Mutating a minibinder against KdpE

The site on the transcriptional regulatory protein KdpE posed a problem of mixed chemistry. Along one helix and its neighboring segments, nonpolar side chains lay among arginines, amides and a glutamate. A binder had to cover the greasy surface while leaving the polar groups either a partner or access to water.

Target sequence: MTRVLVVEDEAQIARALQINLRVHGYEAVTTPSGEAALEAAASQPADIVVLDLGLPGMDGIDVIRRLREWTSVPIIVLSARHAAEDKVEALDAGADDYVTKPFGLEELLARLRAAARRGAVRTEVPRVQTADFSVDLAARRVVRDGKDVRLTPTEWNILALLVRQAGTLVTQRELLMQVWGPAYAKETQYLRVYMAQLRRKLERDPSNPRHLKTEAGIGYRFDP

Starting binder, 87 residues: SAEEAYDEKVFALKLQYLMKNDQKGLIAFQDSLANADENDPAAVEKNKKVSIDVLKKSRPDILASLSDDQKKRMVKLQIRIVKELSQ

Structure prediction before any mutation:
Amino acid sequence: MTRVLVVEDEAQIARALQINLRVHGYEAVTTPSGEAALEAAASQPADIVVLDLGLPGMDGIDVIRRLREWTSVPIIVLSARHAAEDKVEALDAGADDYVTKPFGLEELLARLRAAARRGAVRTEVPRVQTADFSVDLAARRVVRDGKDVRLTPTEWNILALLVRQAGTLVTQRELLMQVWGPAYAKETQYLRVYMAQLRRKLERDPSNPRHLKTEAGIGYRFDP
Amino acid sequence: SAEEAYDEKVFALKLQYLMKNDQKGLIAFQDSLANADENDPAAVEKNKKVSIDVLKKSRPDILASLSDDQKKRMVKLQIRIVKELSQ
Repeated sequence: MTRVLVVEDEAQIARALQINLRVHGYEAVTTPSGEAALEAAASQPADIVVLDLGLPGMDGIDVIRRLREWTSVPIIVLSARHAAEDKVEALDAGADDYVTKPFGLEELLARLRAAARRGAVRTEVPRVQTADFSVDLAARRVVRDGKDVRLTPTEWNILALLVRQAGTLVTQRELLMQVWGPAYAKETQYLRVYMAQLRRKLERDPSNPRHLKTEAGIGYRFDP
Repeated sequence: SAEEAYDEKVFALKLQYLMKNDQKGLIAFQDSLANADENDPAAVEKNKKVSIDVLKKSRPDILASLSDDQKKRMVKLQIRIVKELSQ
């Protein structure tokens, strides 16, 4: 059973989320603060984190950063903020997805299903080696300079899709549809953030990538 | 039971609607359930009226399919769930 950690300070909202997650087959645990969330995540690992940014005390962005110091757990952010720069800030901190309040639970549930699918994918494909890093698709493992590289599930799914189609252009629309689903085919800004994150983690020079290439206005390509 | 599983799904739909459209109503609905005694007919009737109002706005098709006995059963389950999760 997929375990979801819900971080929400408003008890009635947390309970509504918990009830809805339960009826959809999730085990939900709620915490009312960022501090409690960090402790809960460390002591009993979750499969997905749902994080309200509007927490009292510890800033929700800082919760994301603290989690990313040691875990790549999928993080879906809930926020009342609609500005594009607020979405970028959360994604840059390491969030995998962003939901704007007010939202329908059906939207959140769809994103949870996508996060669960990305985390559950197991494939028997060859290991791919570049001059700078290696990708083991079966083990979901990336190594650079002899060290494991931690990727979020979204970062992994983007990389894996590109690697499976090595040398072939993958359009922005195809990447968005495959990673987030048909409803998100227009969210090209998210893709730019994740590509920048992947390049920072994997490329020798992120500003002049050798392997994770952009075809301007069109899409991306993995060159081994 | 199958009946309780269906009733819980309907409760989830009411909460889903309120979360999207009426956050004050979400809080008020749950607070009313939390303070109710499921064995007090007046409390059950009060919360049944609130539940009907929510379904009328969110899923009138479901409301039309429910007998009065089913509505009462659903309210009693909702009271139990909210109290259990308020611990």

The binder met this site with helices 1, 2 and 5. Each trial made one mutation in the incumbent, the best design up to that point, and was compared with it. All structures and outcomes here were computed by a model that predicts the interface, and none was measured at the bench.

Trial 1. L to F at position 15, in binder helix 1, made predicted binding much weaker. The leucine had rested against target A16 and I19, and the phenylalanine reached the same residues, while binder E8 lost touch with target V23. The ring gained no new partner, and its bulk may have disturbed the seating of the helix, though the contacts hardly account for so large a drop.

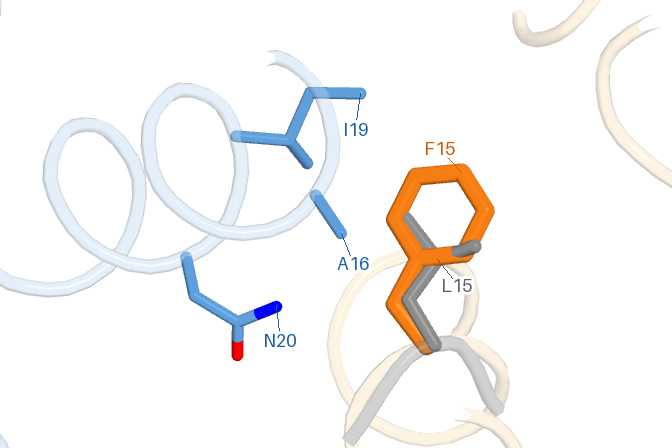
L to F at binder position 15 near target A16, I19 and N20, with the old side chain in gray, the new one in orange and target residues in blue. These views use one predicted model apiece and draw its polar contacts as dashes; a bond that most other predictions lack is treated as absent in the text.

Trial 2. With L to S at position 85, in helix 5, predicted affinity was far lower. The leucine had lain across target R15, Q18 and I19, whereas the serine variant could not be placed on the target reliably. Arginine and glutamine have hydrocarbon stems that a leucine can cover along with a neighboring isoleucine. Serine was probably too short and polar to do the same.

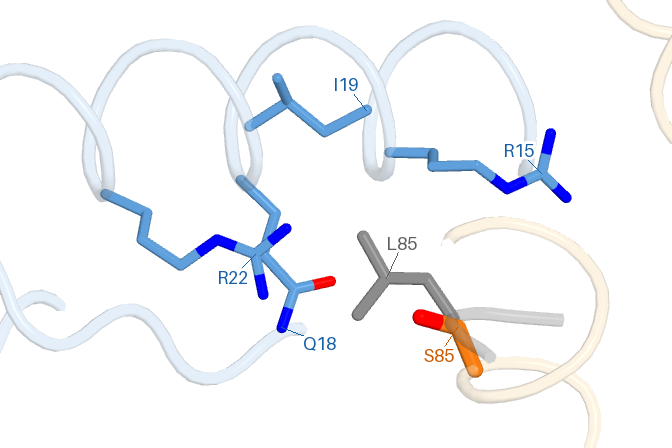
L to S at binder position 85, overlaid on the earlier design's pose, with target R15, Q18, I19 and R22.

Trial 3. L to W at position 26, in helix 2, was predicted to impair binding severely. The leucine had fitted against target I13 and A16, and with tryptophan the model found no convincing arrangement of the complex. Both side chains are hydrophobic, so the likely problem was shape: a rigid double ring in a space suited to a compact, branched group.

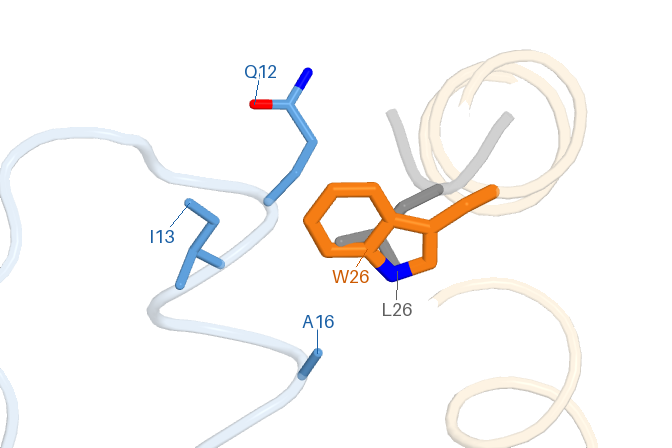
L to W at binder position 26, with target Q12, I13 and A16.

Trial 4. After A to E at position 34, in helix 2, predicted affinity was higher. The alanine had made no consistent contact with the target, but the glutamate formed a salt bridge with target R15. A longer, negatively charged side chain apparently put an idle position to use without giving up an existing contact. The E34 design became the incumbent.

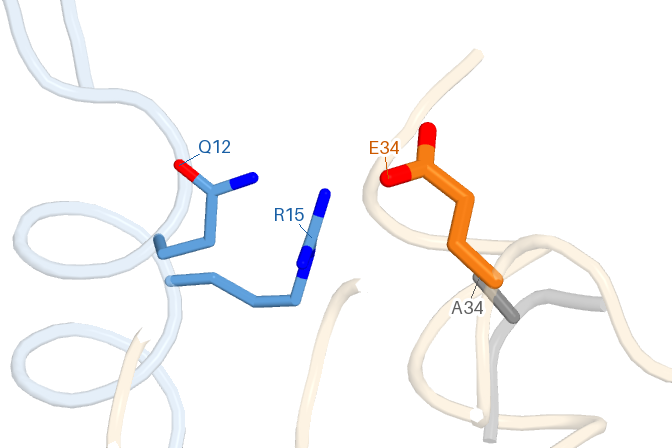
A to E at binder position 34, with target Q12 and R15.

Trial 5. Q to L at position 30, in helix 2, greatly reduced predicted binding. The glutamine had lain against target Q12 and formed hydrogen bonds with both the backbone of that residue and target R15. The leucine variant had no dependable placement. Leucine is similar in size, but its side chain can neither donate nor accept a hydrogen bond, so it probably left those polar groups unsatisfied.

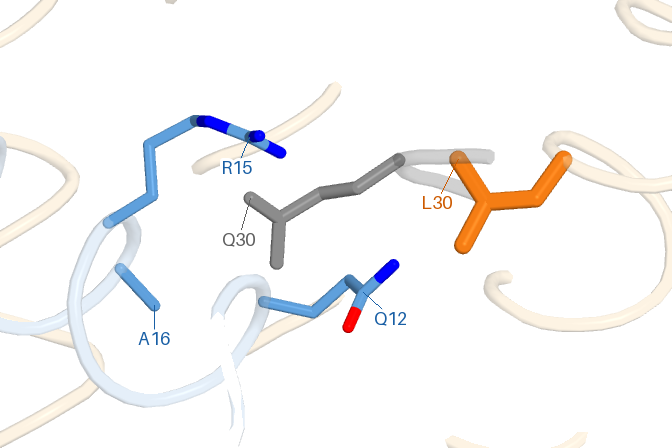
Q to L at binder position 30, overlaid on the earlier design's pose, with target Q12, R15 and A16.

Trial 6. Predicted binding was much weaker with I to Q at position 27, also in helix 2. In the incumbent, the isoleucine touched target E10 and Q12. The glutamine kept only Q12, and farther away binder L85 lost its contact with target Q18. Although the neighbors were polar, the amide made no hydrogen bond with them, which suggested that it had sacrificed useful nonpolar surface for nothing in return.

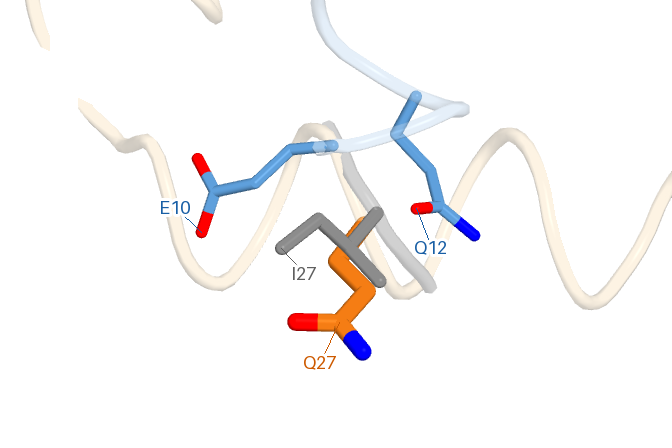
I to Q at binder position 27, with target E10 and Q12.

Trial 7. V to A at position 82, in helix 5, lowered predicted affinity sharply. The valine had leaned on target R15, which the alanine no longer reliably reached. Binder Q30 and S86 lost their hydrogen bonds to R15, and binder L85 lost contact with target Q18 while gaining a backbone hydrogen bond to R15. The valine may have braced the arginine in a position where other binder residues could engage it.

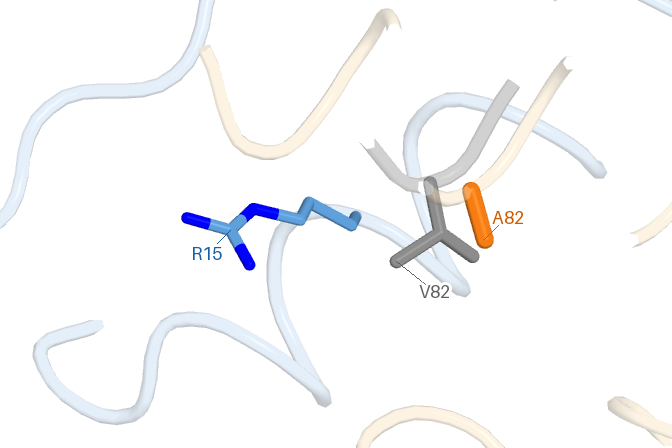
V to A at binder position 82, with target R15.

Trial 8. F to V at position 11, in helix 1, left predicted binding far weaker. The phenylalanine had covered target I19, but the valine made no lasting contact and the binder moved on the target. Binder E8 lost its salt bridge with target R22 and its contact with V23, and the backbone hydrogen bond between binder A12 and target N20 disappeared. The fit of the phenyl ring seemed to help position this whole stretch of helix.

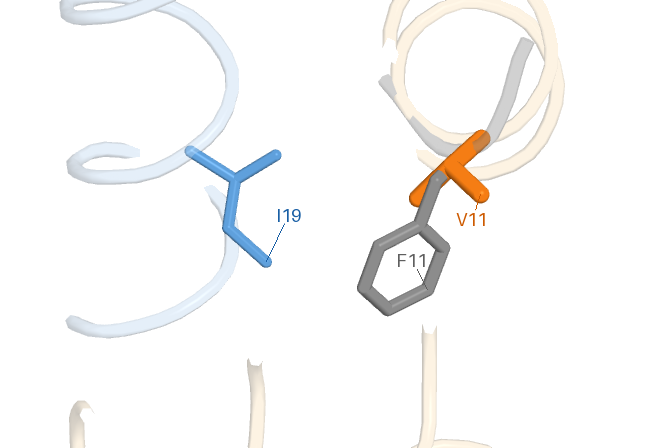
F to V at binder position 11, with target I19.

Trial 9. With I to Y at position 27, predicted binding was essentially unchanged. The tyrosine preserved the isoleucine's contacts with target E10 and Q12, reached I13 as well, and formed a hydrogen bond to E10. Its ring plausibly supplied the nonpolar surface that glutamine had lacked. The added contacts brought no clear gain, perhaps because a hydrogen bond to an exposed carboxylate mostly replaces bonds to water. The incumbent kept I27.

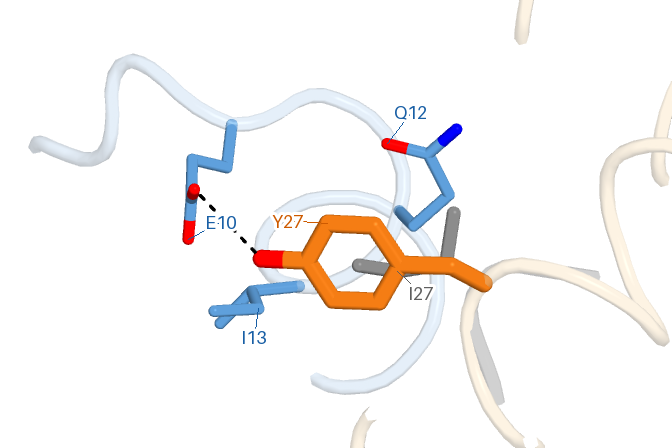
I to Y at binder position 27, with target E10, Q12 and I13.

Trial 10. F to W at position 11 was predicted to impair binding greatly. Like phenylalanine, the tryptophan touched target I19, but the surrounding interface changed. Binder D31 gained a close contact with target Q12, and E34 a hydrogen bond to it. Meanwhile binder E8 parted from target V23, and the backbone hydrogen bonds linking binder A12 to target N20 and binder Q30 to target Q12 were lost. The larger ring probably kept its partner at the expense of the fit elsewhere.

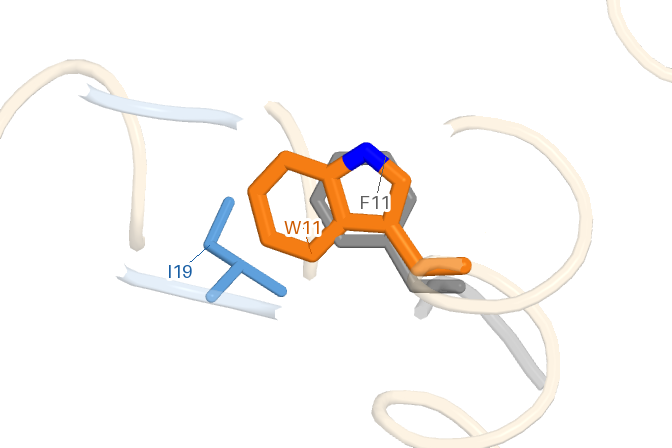
F to W at binder position 11, with target I19.

Trial 11. Q to W at position 16, in helix 1, made predicted binding stronger. The glutamine had touched only target L105, whereas the tryptophan spread across L17, N20, F103, G104, L105 and L108. Binder A12 also gained contact with target I19, and binder L26 with target Q12. In exchange, binder M19 lost target A16 and F103, and binder K20 lost target G104. The broad indole ring apparently covered this largely hydrophobic patch well enough to outweigh those losses. The design carrying E34 and W16 became the incumbent.

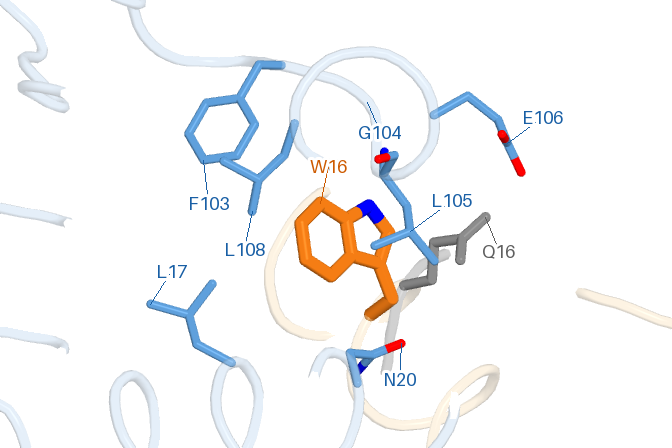
Q to W at binder position 16, with target L17, N20, F103, G104, L105, E106 and L108.

Trial 12. For L to D at position 26, predicted affinity was much lower. In the incumbent the leucine sat against target Q12 and I13, and the aspartate variant yielded no trustworthy complex. A short, charged side chain offers little surface to an isoleucine, and stripping water from its carboxylate would likely have been costly.

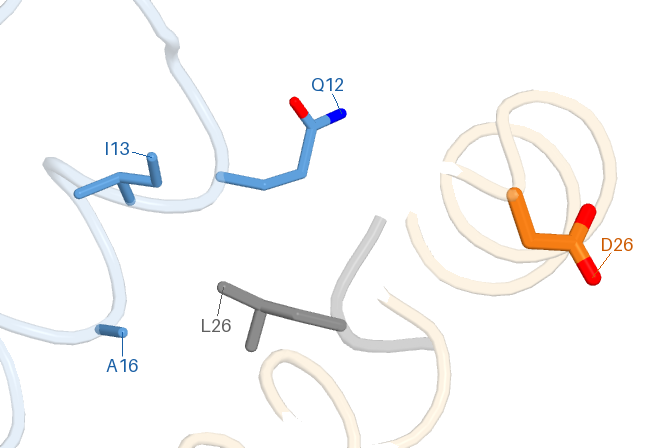
L to D at binder position 26, overlaid on the earlier design's pose, with target Q12, I13 and A16.

Trial 13. F to L at position 11 reduced predicted binding by a wide margin. Where phenylalanine had met target I19, leucine left the model unsure how the binder sat at all. Together with the valine and tryptophan results, this suggested that hydrophobicity alone was insufficient, and that the size and flatness of the phenyl ring mattered.

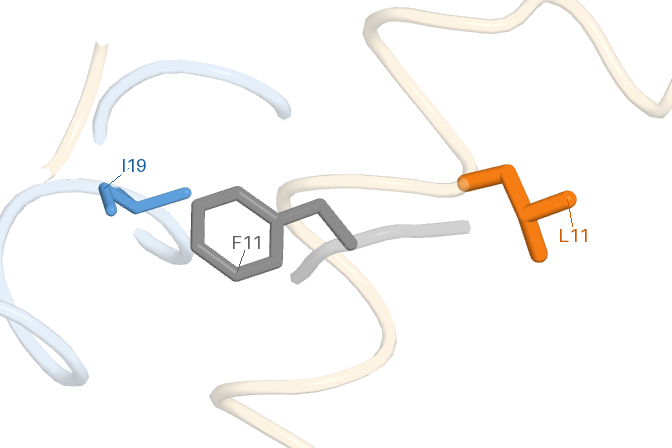
F to L at binder position 11, overlaid on the earlier design's pose, with target I19.

Trial 14. Predicted binding was far weaker after M to R at position 19, in helix 1. The methionine had nestled against target I13 and L17, and no reliable binding geometry emerged with arginine. Both side chains are long and flexible, but arginine ends in a strongly hydrated positive charge, which probably suited these nonpolar neighbors poorly.

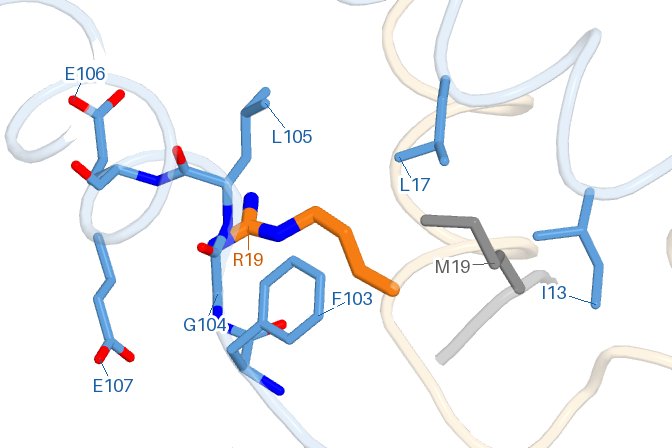
M to R at binder position 19, overlaid on the earlier design's pose, with target I13, L17 and the stretch from F103 to E107.

Trial 15. D to S at position 31, in helix 2, led to much lower predicted affinity. The aspartate had formed a hydrogen bond with target Q12, while the serine held no persistent contact. The binder settled in a different position, and its L85 lost touch with target Q18. Serine can form hydrogen bonds too, but it may have lacked the reach or the charge to hold this one.

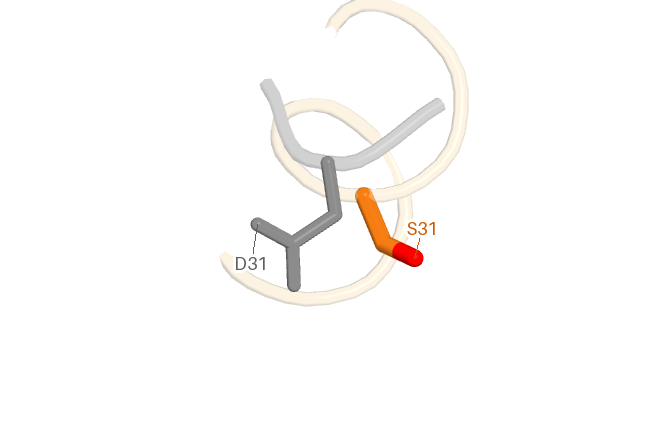
D to S at binder position 31, with the old binder overlaid on the new pose and no target residue near enough to be drawn.

Trial 16. L to E at position 26 was predicted to impair binding heavily. The leucine's contacts with target Q12 and I13 gave way to a complex that could not be modelled with confidence. Glutamate is longer than aspartate, yet it met the same fate. Taken with the tryptophan result, this pointed to a position needing both nonpolar character and moderate size.

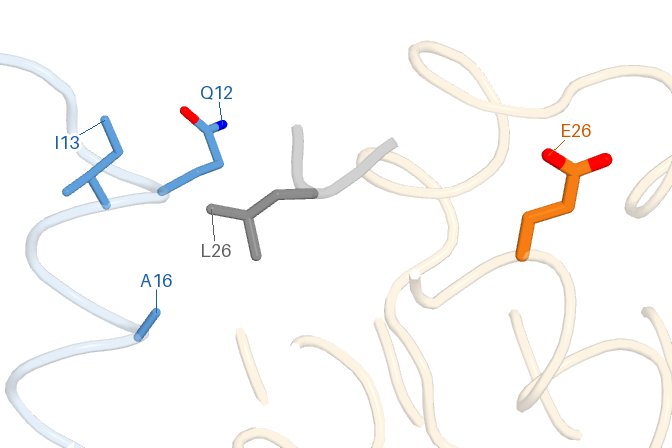
L to E at binder position 26, overlaid on the earlier design's pose, with target Q12, I13 and A16.

The best design overall was the incumbent from trial 11, which carried A to E at position 34 and Q to W at position 16. Its predicted binding was much stronger than that of the starting binder, and its interface was modelled confidently. The salt bridge from binder E34 to target R15 was not among the consistent contacts of the final model, so that explanation for the gain in trial 4 remained tentative.

Final binder: SAEEAYDEKVFALKLWYLMKNDQKGLIAFQDSLENADENDPAAVEKNKKVSIDVLKKSRPDILASLSDDQKKRMVKLQIRIVKELSQ

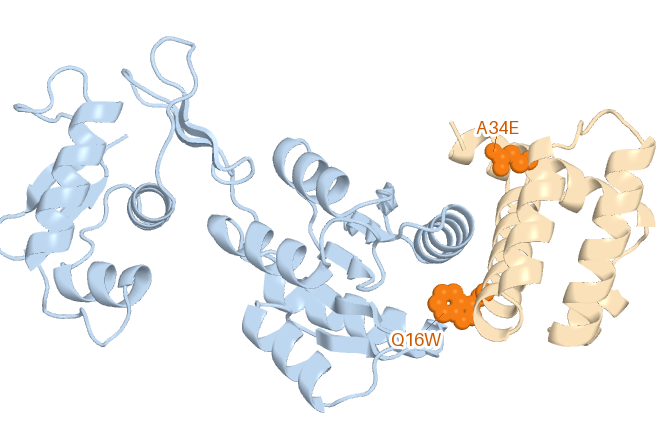
The whole final complex, with the target in pale blue, the binder in pale orange and the mutated side chains W16 and E34 as orange spheres.

Against this target, the predictions favored hydrophobic side chains matched in shape to each part of the surface. On binder helix 1, that meant tryptophan at 16 over the patch around target L17, F103, L105 and L108, phenylalanine at 11 and leucine at 15 against target I19, and methionine at 19 beside target I13 and L17. Helix 2 was best served by leucine at 26 and either isoleucine or tyrosine at 27. On helix 5, valine at 82 and leucine at 85 covered target R15, with the leucine extending to Q18 and I19.

The predictions also favored polar partners for target Q12 and R15: glutamine at binder position 30, aspartate at 31 and glutamate at 34. The salt bridge from binder E8 to target R22 persisted in the final design, though position 8 was never varied. The changes to avoid, on this computed evidence, were a charge at 19 or 26, a larger ring at 11, an aromatic side chain at 15 or 26, a smaller side chain at 11, 82 or 85, an amide at 27, and loss of the hydrogen bonds made by 30 and 31.